# Side-chain swaps in a minibinder against a staphylococcal CRM domain protein

Our target is a CRM domain-containing protein from Staphylococcus.

Here is its sequence: MLTGKQNRYLRSLAHNIDPIFQIGKAGINDNMIAQIDDTLENRELIKIHVLQNNFDDKNELASTLSDATKSEVVQVIGSMIVIYRESVDNKEITLP

And here is the starting minibinder: ESEEEREEEAQVEQLAETLYRQYLSRGSLPPKLLQAQLESNALDPAAIARFVARVNELIRRAS

Computed backbone of the complex, before any changes:
């Protein structure tokens, strides 16, 4: 879905944002998916912190979130997952 | 203090800061958002109490 240029652009933007969700030892839950979905509509690009006491594969966690929220995985690096979804009503990010 | 207690305190602090960022962005902390984060982190009651106190402190300092 994202081009390489678009992905690089989003990664550059993600460098300067702080995580606003955490995935702890109990993992992803339905309420978290709903809240992430709502937040993507307002923010488009969000960062999620996977805590050290969660031992799940971070790429699998990212895929679970992207599938459930219909978002794109921008980056999985260290303990952080970055996802993007274009907002319907609150678009602020213009992809190259 | 034990390593487990140190790790739990760090988790409480990280969660409080994460929810504080949501508060700054939204102007409030919706109950469903709070519930989702508490469920994911699986904090025991004492840790939940410290988390609540820490969030309230961060919000108080911002006002």
């Amino acid at each position: 879905m994202l081009t390489g240029k678009q992905n690089r652009y989003l990664r550059s933007l993600a460098h300067n944002i702080d995580p606003i969700f955490q995935i702890g030892k109990a993992g992803i839950n339905d309420n978290m998916i709903a809240q992430i979905d709502d937040t993507l509509e307002n923010r488009e690009l969000i960062k999620i912190h996977v805590l050290q006491n969660n031992f799940d594969d971070k790429n699998e966690l990212a895929s679970t979130l992207s599938d459930a929220t219909k978002s794109e995985v921008v980056q999985v690096i260290g303990s952080m997952i970055v996802i993007y979804r274009e907002s319907v009503d609150n678009k602020e990010i213009t992809l190259p | 203090e034990s390593e487990e207690e140190r790790e739990e305190e760090a988790q409480v602090e990280q969660l409080a800061e994460t929810l504080y960022r949501q508060y700054l962005s939204r102007g409030s902390l919706p109950p469903k958002l709070l519930q989702a984060q508490l469920e994911s982190n699986a904090l025991d009651p004492a840790a939940i109490a410290r988390f609540v106190a820490r969030v309230n402190e961060l919000i108080r300092r911002a006002s």

Every structure and outcome here is a computed prediction, with nothing measured.

## Trial 1: Glu39 to Asn and Asn41 to His

Let's begin in the binder's second helix, with Glu39 to Asn and Asn41 to His. For binding to the target, the pair is predicted to be severely detrimental. In the starting sequence, our working design for now, Glu39 only grazes the target, while Asn41 hydrogen-bonds to target Gln22. The variant cannot be placed reliably on the target. Perhaps histidine disrupts that bond, but we cannot separate the swaps, and we keep neither.

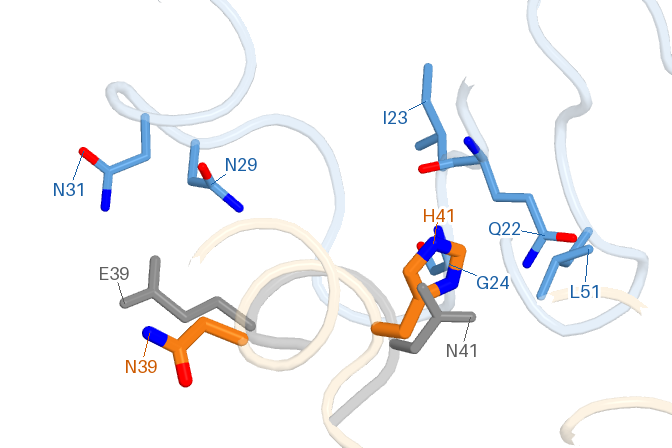
Binder Glu39 to Asn and Asn41 to His, overlaid on the earlier pose, with old side chains gray, new ones orange, and target residues including Gln22, Asn29 and Asn31 blue. These views use one predicted model apiece and draw its polar contacts as dashes; a bond that most other predictions lack is treated as absent in the text.

## Trial 2: Leu15 to Tyr

Leu15 to Tyr on the binder takes predicted binding down against the working design. Leu15, in the first helix, rests against target Gln22. With tyrosine, the arrangement of the complex becomes uncertain, possibly because a long, rigid ring fits poorly in the space leucine fills. Leucine stays.

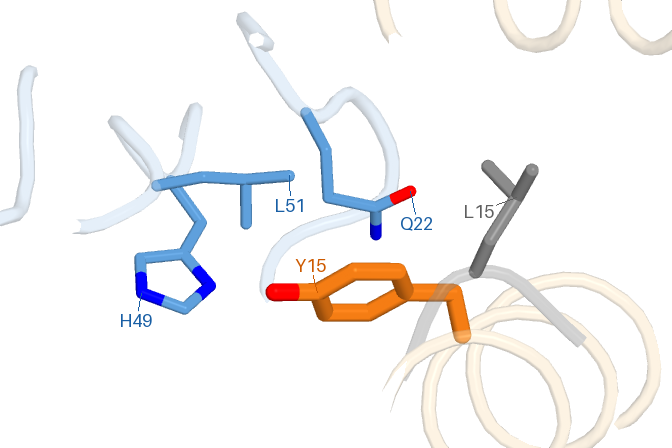
Binder Leu15 to Tyr, with target Gln22, His49 and Leu51.

## Trial 3: Gln35 to Trp and Ser40 to His

Under Gln35 to Trp and Ser40 to His, both in the second helix, modelled binding is far worse. Binder Gln35 only brushes target Asn31. Ser40, though, is closely tied to a target loop: its hydroxyl hydrogen-bonds to the backbone of Gly24 and Gly27, and its own backbone bonds to that of Lys25 and Ala26. No dependable pose emerges for the variant. Histidine may crowd the loop, although tryptophan could also be responsible. We drop both.

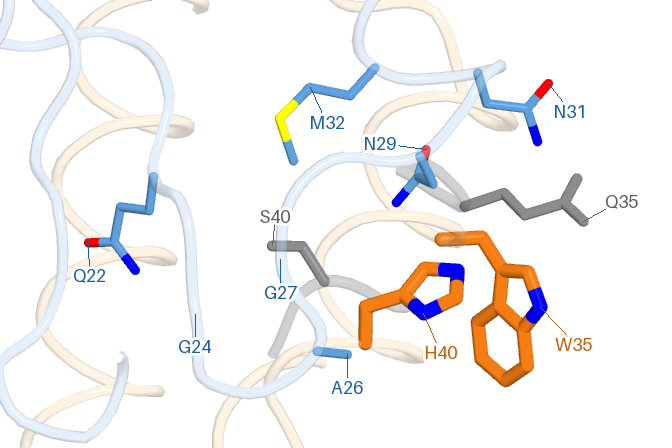
Binder Gln35 to Trp and Ser40 to His, overlaid on the earlier pose beside target Gly24, Ala26, Gly27 and Asn31.

## Trial 4: Lys32 to Tyr

According to the structural model, Lys32 to Tyr sharply decreases binding. This second-helix lysine makes only glancing contact with target Asn31 and Gln35, yet with tyrosine the binder has no clear placement. Such light contacts do not explain so large a loss. We keep lysine.

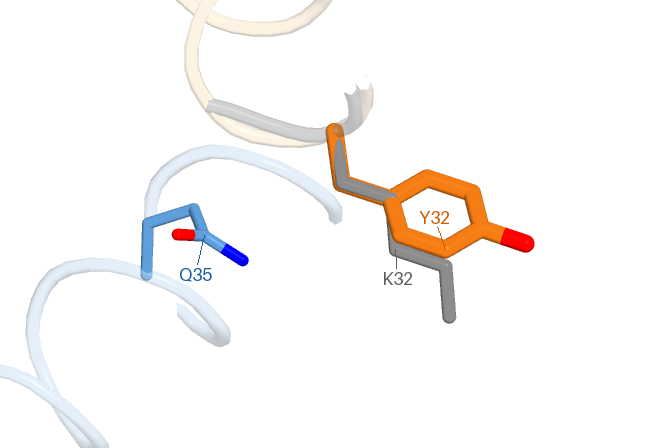
Binder Lys32 to Tyr, with target Gln35.

## Trial 5: Gln14 to Ser

Carrying Gln14 to Ser, the predicted complex appears more stable than the working design. The first-helix glutamine merely skims target Gln22, His49 and Leu51, whereas serine makes a hydrogen bond to that Gln22. Farther along, binder Arg21 gains packing against target Pro19. The shorter side chain plausibly puts its polar group at a better distance from the target's strand. Ser14 joins the working design.

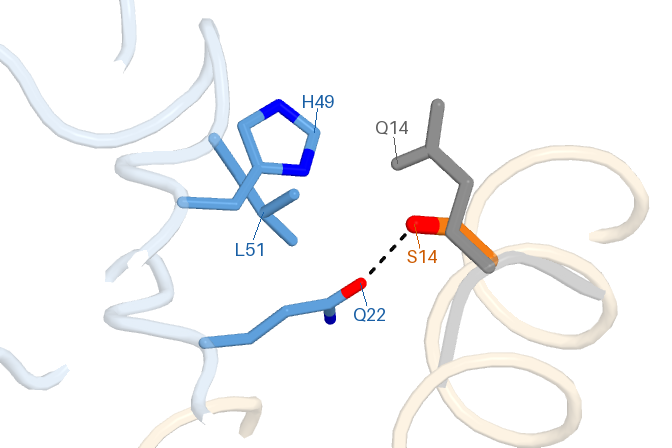
Binder Gln14 to Ser, with target Gln22, His49 and Leu51.

## Trial 6: Arg21 to Lys

Predicted affinity for the Arg21 to Lys variant stays about the same. From the first helix, arginine lies against target Asp18 and Pro19 and hydrogen-bonds to the proline's backbone. Lysine gives up Pro19 but adds a salt bridge to Asp18. Meanwhile, binder Ser14 gains a backbone hydrogen bond to target Gln22, binder Asn41 loses its bond to that residue, and binder Gln11 leaves target Leu51. It looks like an even trade, and arginine remains.

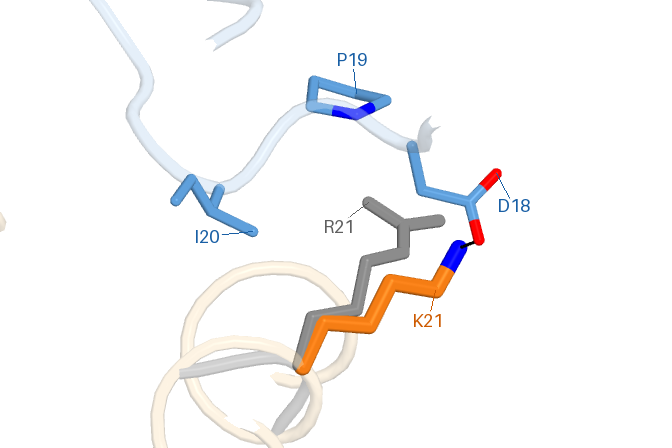
Binder Arg21 to Lys, with target Asp18, Pro19 and Ile20.

## Trial 7: Ser25 to Asp and Ser63 to Gln

For binding to the target, Ser25 to Asp with Ser63 to Gln is predicted to be beneficial. Ser25, late in the first helix, hydrogen-bonds to target Arg43. Aspartate packs against that arginine and pairs with its positive charge in a salt bridge. Position 63, the binder's last, has no lasting contact either way. Around target Gln22, binder Ser14 gains a backbone hydrogen bond, while binder Gln37 loses packing and Asn41 loses its bond. The salt bridge is the likeliest explanation, though neither swap is tested alone. Both go forward.

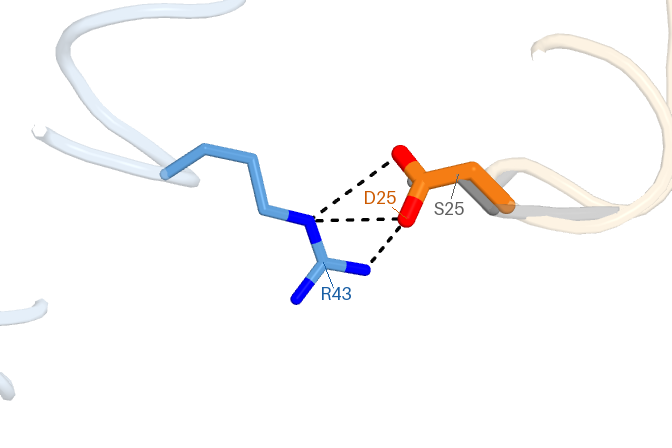
Binder Ser25 to Asp, with target Arg43.

## Trial 8: Gln22 to Ile

Now for the binder's own Gln22, in the first helix. Gln22 to Ile sends computed binding far below the working design. Glutamine both leans on target Ile20 and hydrogen-bonds to its backbone. Isoleucine keeps the packing, but its side chain cannot make the bond, which probably leaves a target backbone group without a partner. At target Gln22, binder Asn41 regains its bond and binder Ser14 loses its backbone bond. We keep glutamine.

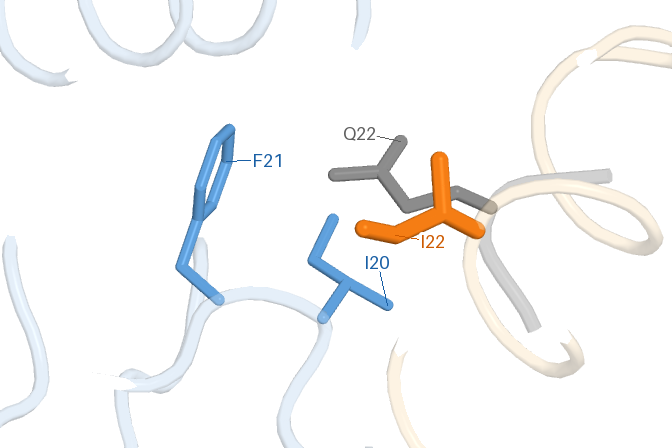
Binder Gln22 to Ile, with target Ile20 and Phe21.

## Trial 9: Ser40 to Trp

Under Ser40 to Trp, binding is expected to be far worse. The swap removes the hydroxyl that bonds to the backbone of target Gly24 and Gly27, and the variant has no trustworthy pose. A loop that approaches serine so closely presumably has no room for a bulky ring. Serine stays.

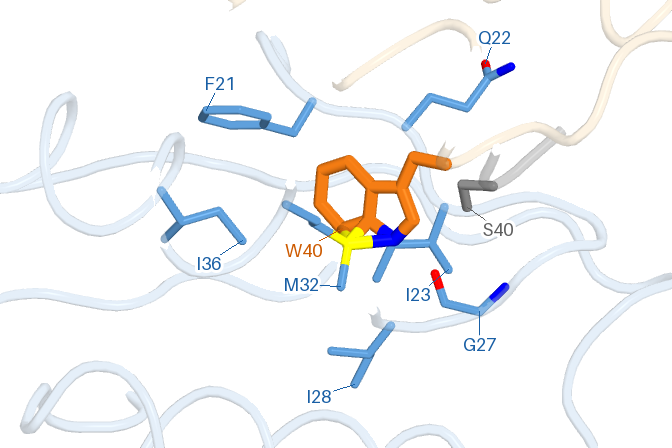
Binder Ser40 to Trp, with target residues including Phe21, Ile23, Gly27 and Met32.

## Trial 10: Leu33 to His

In the model, Leu33 to His greatly decreases binding. Leu33, in the second helix, sits against target Phe21 and Gln35. With histidine, the pose is too uncertain for us to read contacts. A reasonable inference is that the hydrophobic ring of target Phe21 is better covered by leucine than by a flat, polar side chain. We retain Leu33.

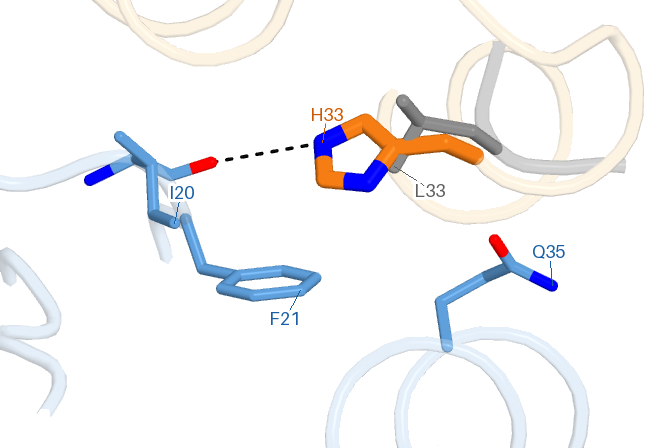
Binder Leu33 to His, with target Ile20, Phe21 and Gln35.

## Trial 11: Leu19 to Met

With Leu19 to Met, the modelled complex appears more stable than the working design. The first-helix leucine has no persistent target contact, and the longer methionine just reaches target Ile20. The other changes surround target Gln22: binder Gln37 packs against it again, and binder Asn41 bonds to its side chain and backbone. In exchange, binder Thr18 loses its bond and packing there, and Ser14 its backbone bond. The benefit may be indirect, through how the helices settle. We carry Met19 forward.

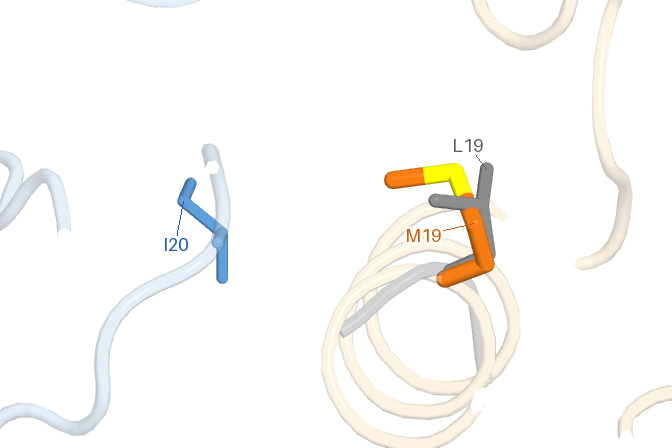
Binder Leu19 to Met, with target Ile20.

## Trial 12: Tyr20 to Leu

Predicted affinity for the Tyr20 to Leu variant is essentially unchanged. Neither side chain engages the target from this first-helix position, which may be why. Binder Glu39 loses packing against target Asn29, and binder Asn41 its bond to the backbone of target Gln22, at no evident cost. The working design keeps tyrosine.

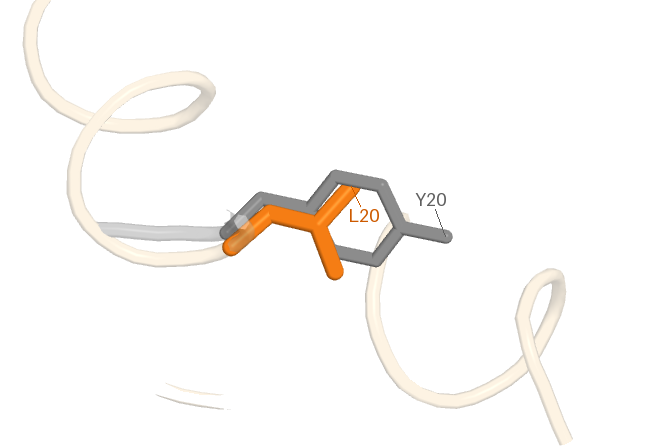
Binder Tyr20 to Leu, with no target residue near enough to draw.

## Trial 13: Glu7 to Arg

For binding to the target, Glu7 to Arg is computed to be neutral. We are reversing a charge early in the first helix, but neither residue holds a contact with the target, so the charge probably has little to act on. Glu7 stays.

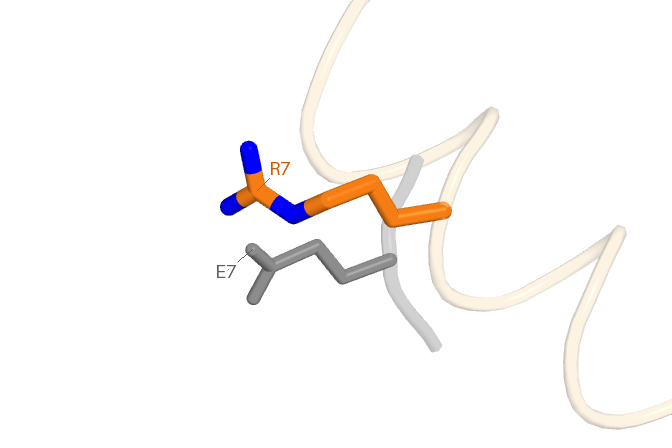
Binder Glu7 to Arg, with no target residue close enough to show.

## Trial 14: Ser40 to Asn

Ser40 to Asn on the binder brings predicted binding down steeply against the working design. Asparagine still bonds to the backbone of target Gly24, Ala26 and Gly27, and even adds packing against target Ile23 and Met32. But the backbone bond to target Lys25 disappears. Nearby, binder Ala36 loses its bond to target Asn29 and its packing against Met32, and binder Glu39 comes off that same Asn29. Even modest extra bulk seems to wedge this part of the helix away. We keep serine.

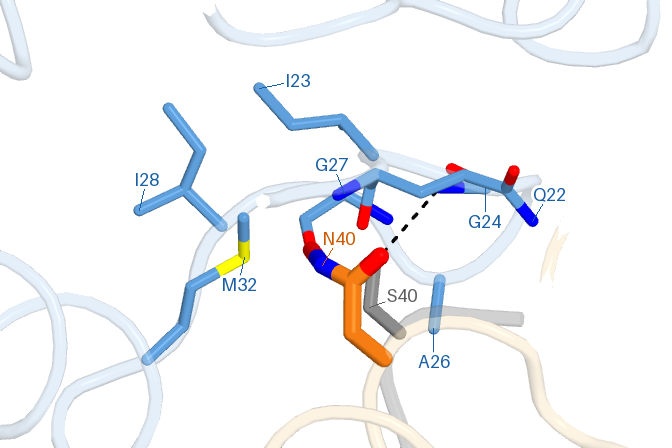
Binder Ser40 to Asn, with target residues including Ile23, Gly24, Ala26, Gly27 and Met32.

## Trial 15: Glu1 to Met, Glu39 to Arg and Val52 to Glu

Under Glu1 to Met, Glu39 to Arg and Val52 to Glu together, predicted binding is better. Position 1 at the binder's tip and position 52 in its third helix make no sustained target contact, before or after. Arg39 rests on target Asn29, as glutamate does in the working design. Binder Thr18 and Ser14 recover their lost contacts with target Gln22, while binder Asn41 loses its bond to that residue's backbone. Binder Arg21 and Gln37 also stop packing against target Pro19 and Phe21, respectively. We cannot credit any single swap, and all three go forward.

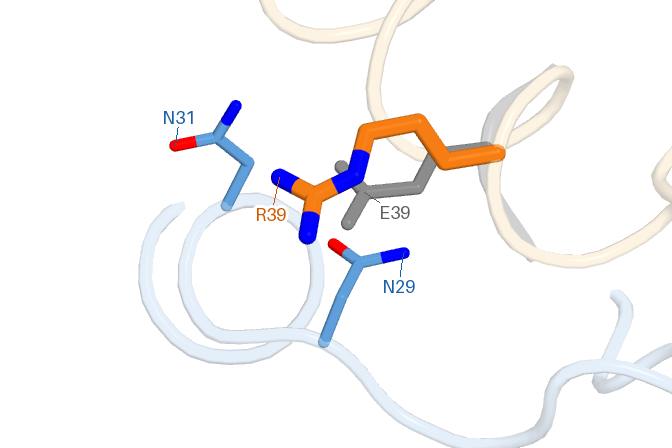
Binder Glu39 to Arg, with target Asn29 and Asn31.

## Trial 16: Gln35 to Tyr

According to the structural model, Gln35 to Tyr on the binder drastically decreases binding. This second-helix glutamine has no regular target contact in the working design, yet the variant finds no convincing pose. The contacts offer no explanation, though the result warns us against blaming trial 3 on position 40 alone. Glutamine stays.

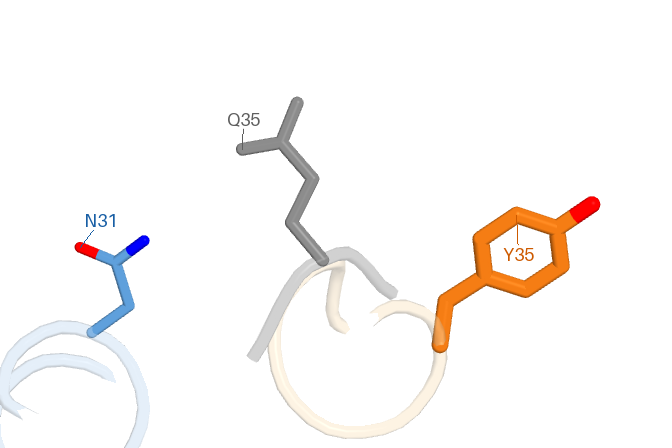
Binder Gln35 to Tyr, overlaid on the earlier pose beside target Asn31.

## Trial 17: Gln22 to Met

With Gln22 to Met in the binder, the predicted complex appears less stable than the working design. Methionine touches target Ile20 and Phe21 but loses glutamine's hydrogen bond to the Ile20 backbone. Binder Arg21 and Gln37 regain their packing, binder Lys32 gains a backbone bond to target Asn31, and binder Ser14 loses its backbone bond to target Gln22. The added contacts may soften the loss compared with isoleucine, but apparently cannot replace the amide. We keep glutamine.

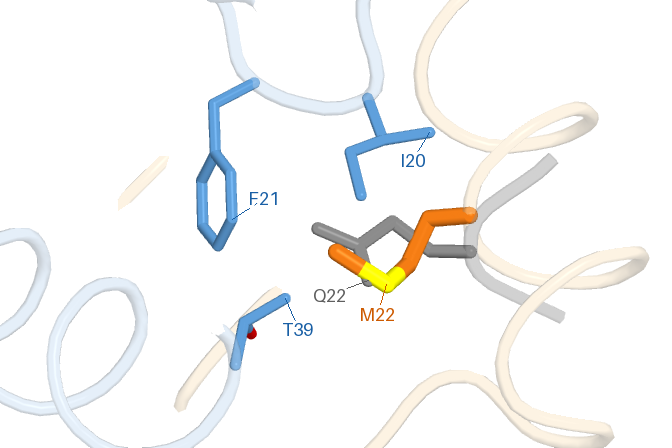
Binder Gln22 to Met, with target Ile20, Phe21 and Thr39.

## The resulting design and what this target wants

The best design overall is the one from trial 15, which is predicted to bind far better than the start. It carries Glu1 to Met, Gln14 to Ser, Leu19 to Met, Ser25 to Asp, Glu39 to Arg, Val52 to Glu and Ser63 to Gln, and its interface is modelled with confidence.

Here is its sequence: MSEEEREEEAQVESLAETMYRQYLDRGSLPPKLLQAQLRSNALDPAAIARFEARVNELIRRAQ

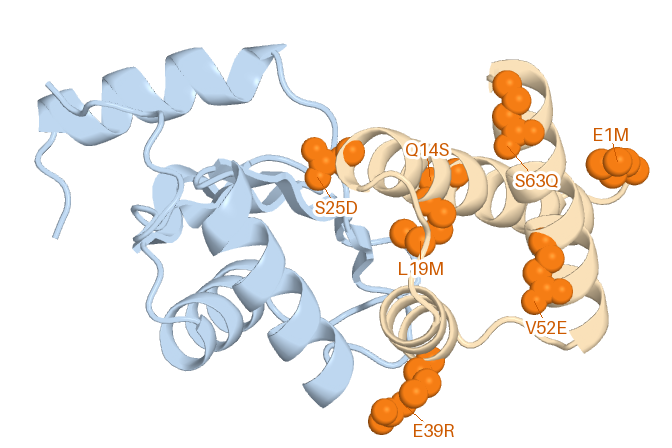
The whole final complex, with the target pale blue, the binder pale orange, and side chains that differ from the start as orange spheres.

So what do the predictions favor? Along the binder's first helix, they favor well-placed polar groups supported by packing. Ser14 and Thr18 offer small hydroxyl side chains to target Gln22, with binder Leu15 alongside. Binder Gln22 supplies an amide for the backbone of target Ile20. Position 21 accepts arginine or lysine beside target Asp18, aspartate at 25 appears to suit target Arg43, and methionine is preferred to leucine at 19.

In the second helix, they favor hydrophobic Leu33 against target Phe21, and the best design retains the binder's Gln37 and Asn41 amides for target Gln22. Most consistently, they favor serine at 40, small enough to bond to the target's Gly24 to Gly27 loop while binder Ala36 stays seated.

The predictions argue against enlarging binder Ser40, trading the hydrogen bond of binder Gln22 for hydrophobic contact, or putting the aromatic rings tried here at binder positions 15, 32, 33 and 35, even where the existing side chain hardly meets the target.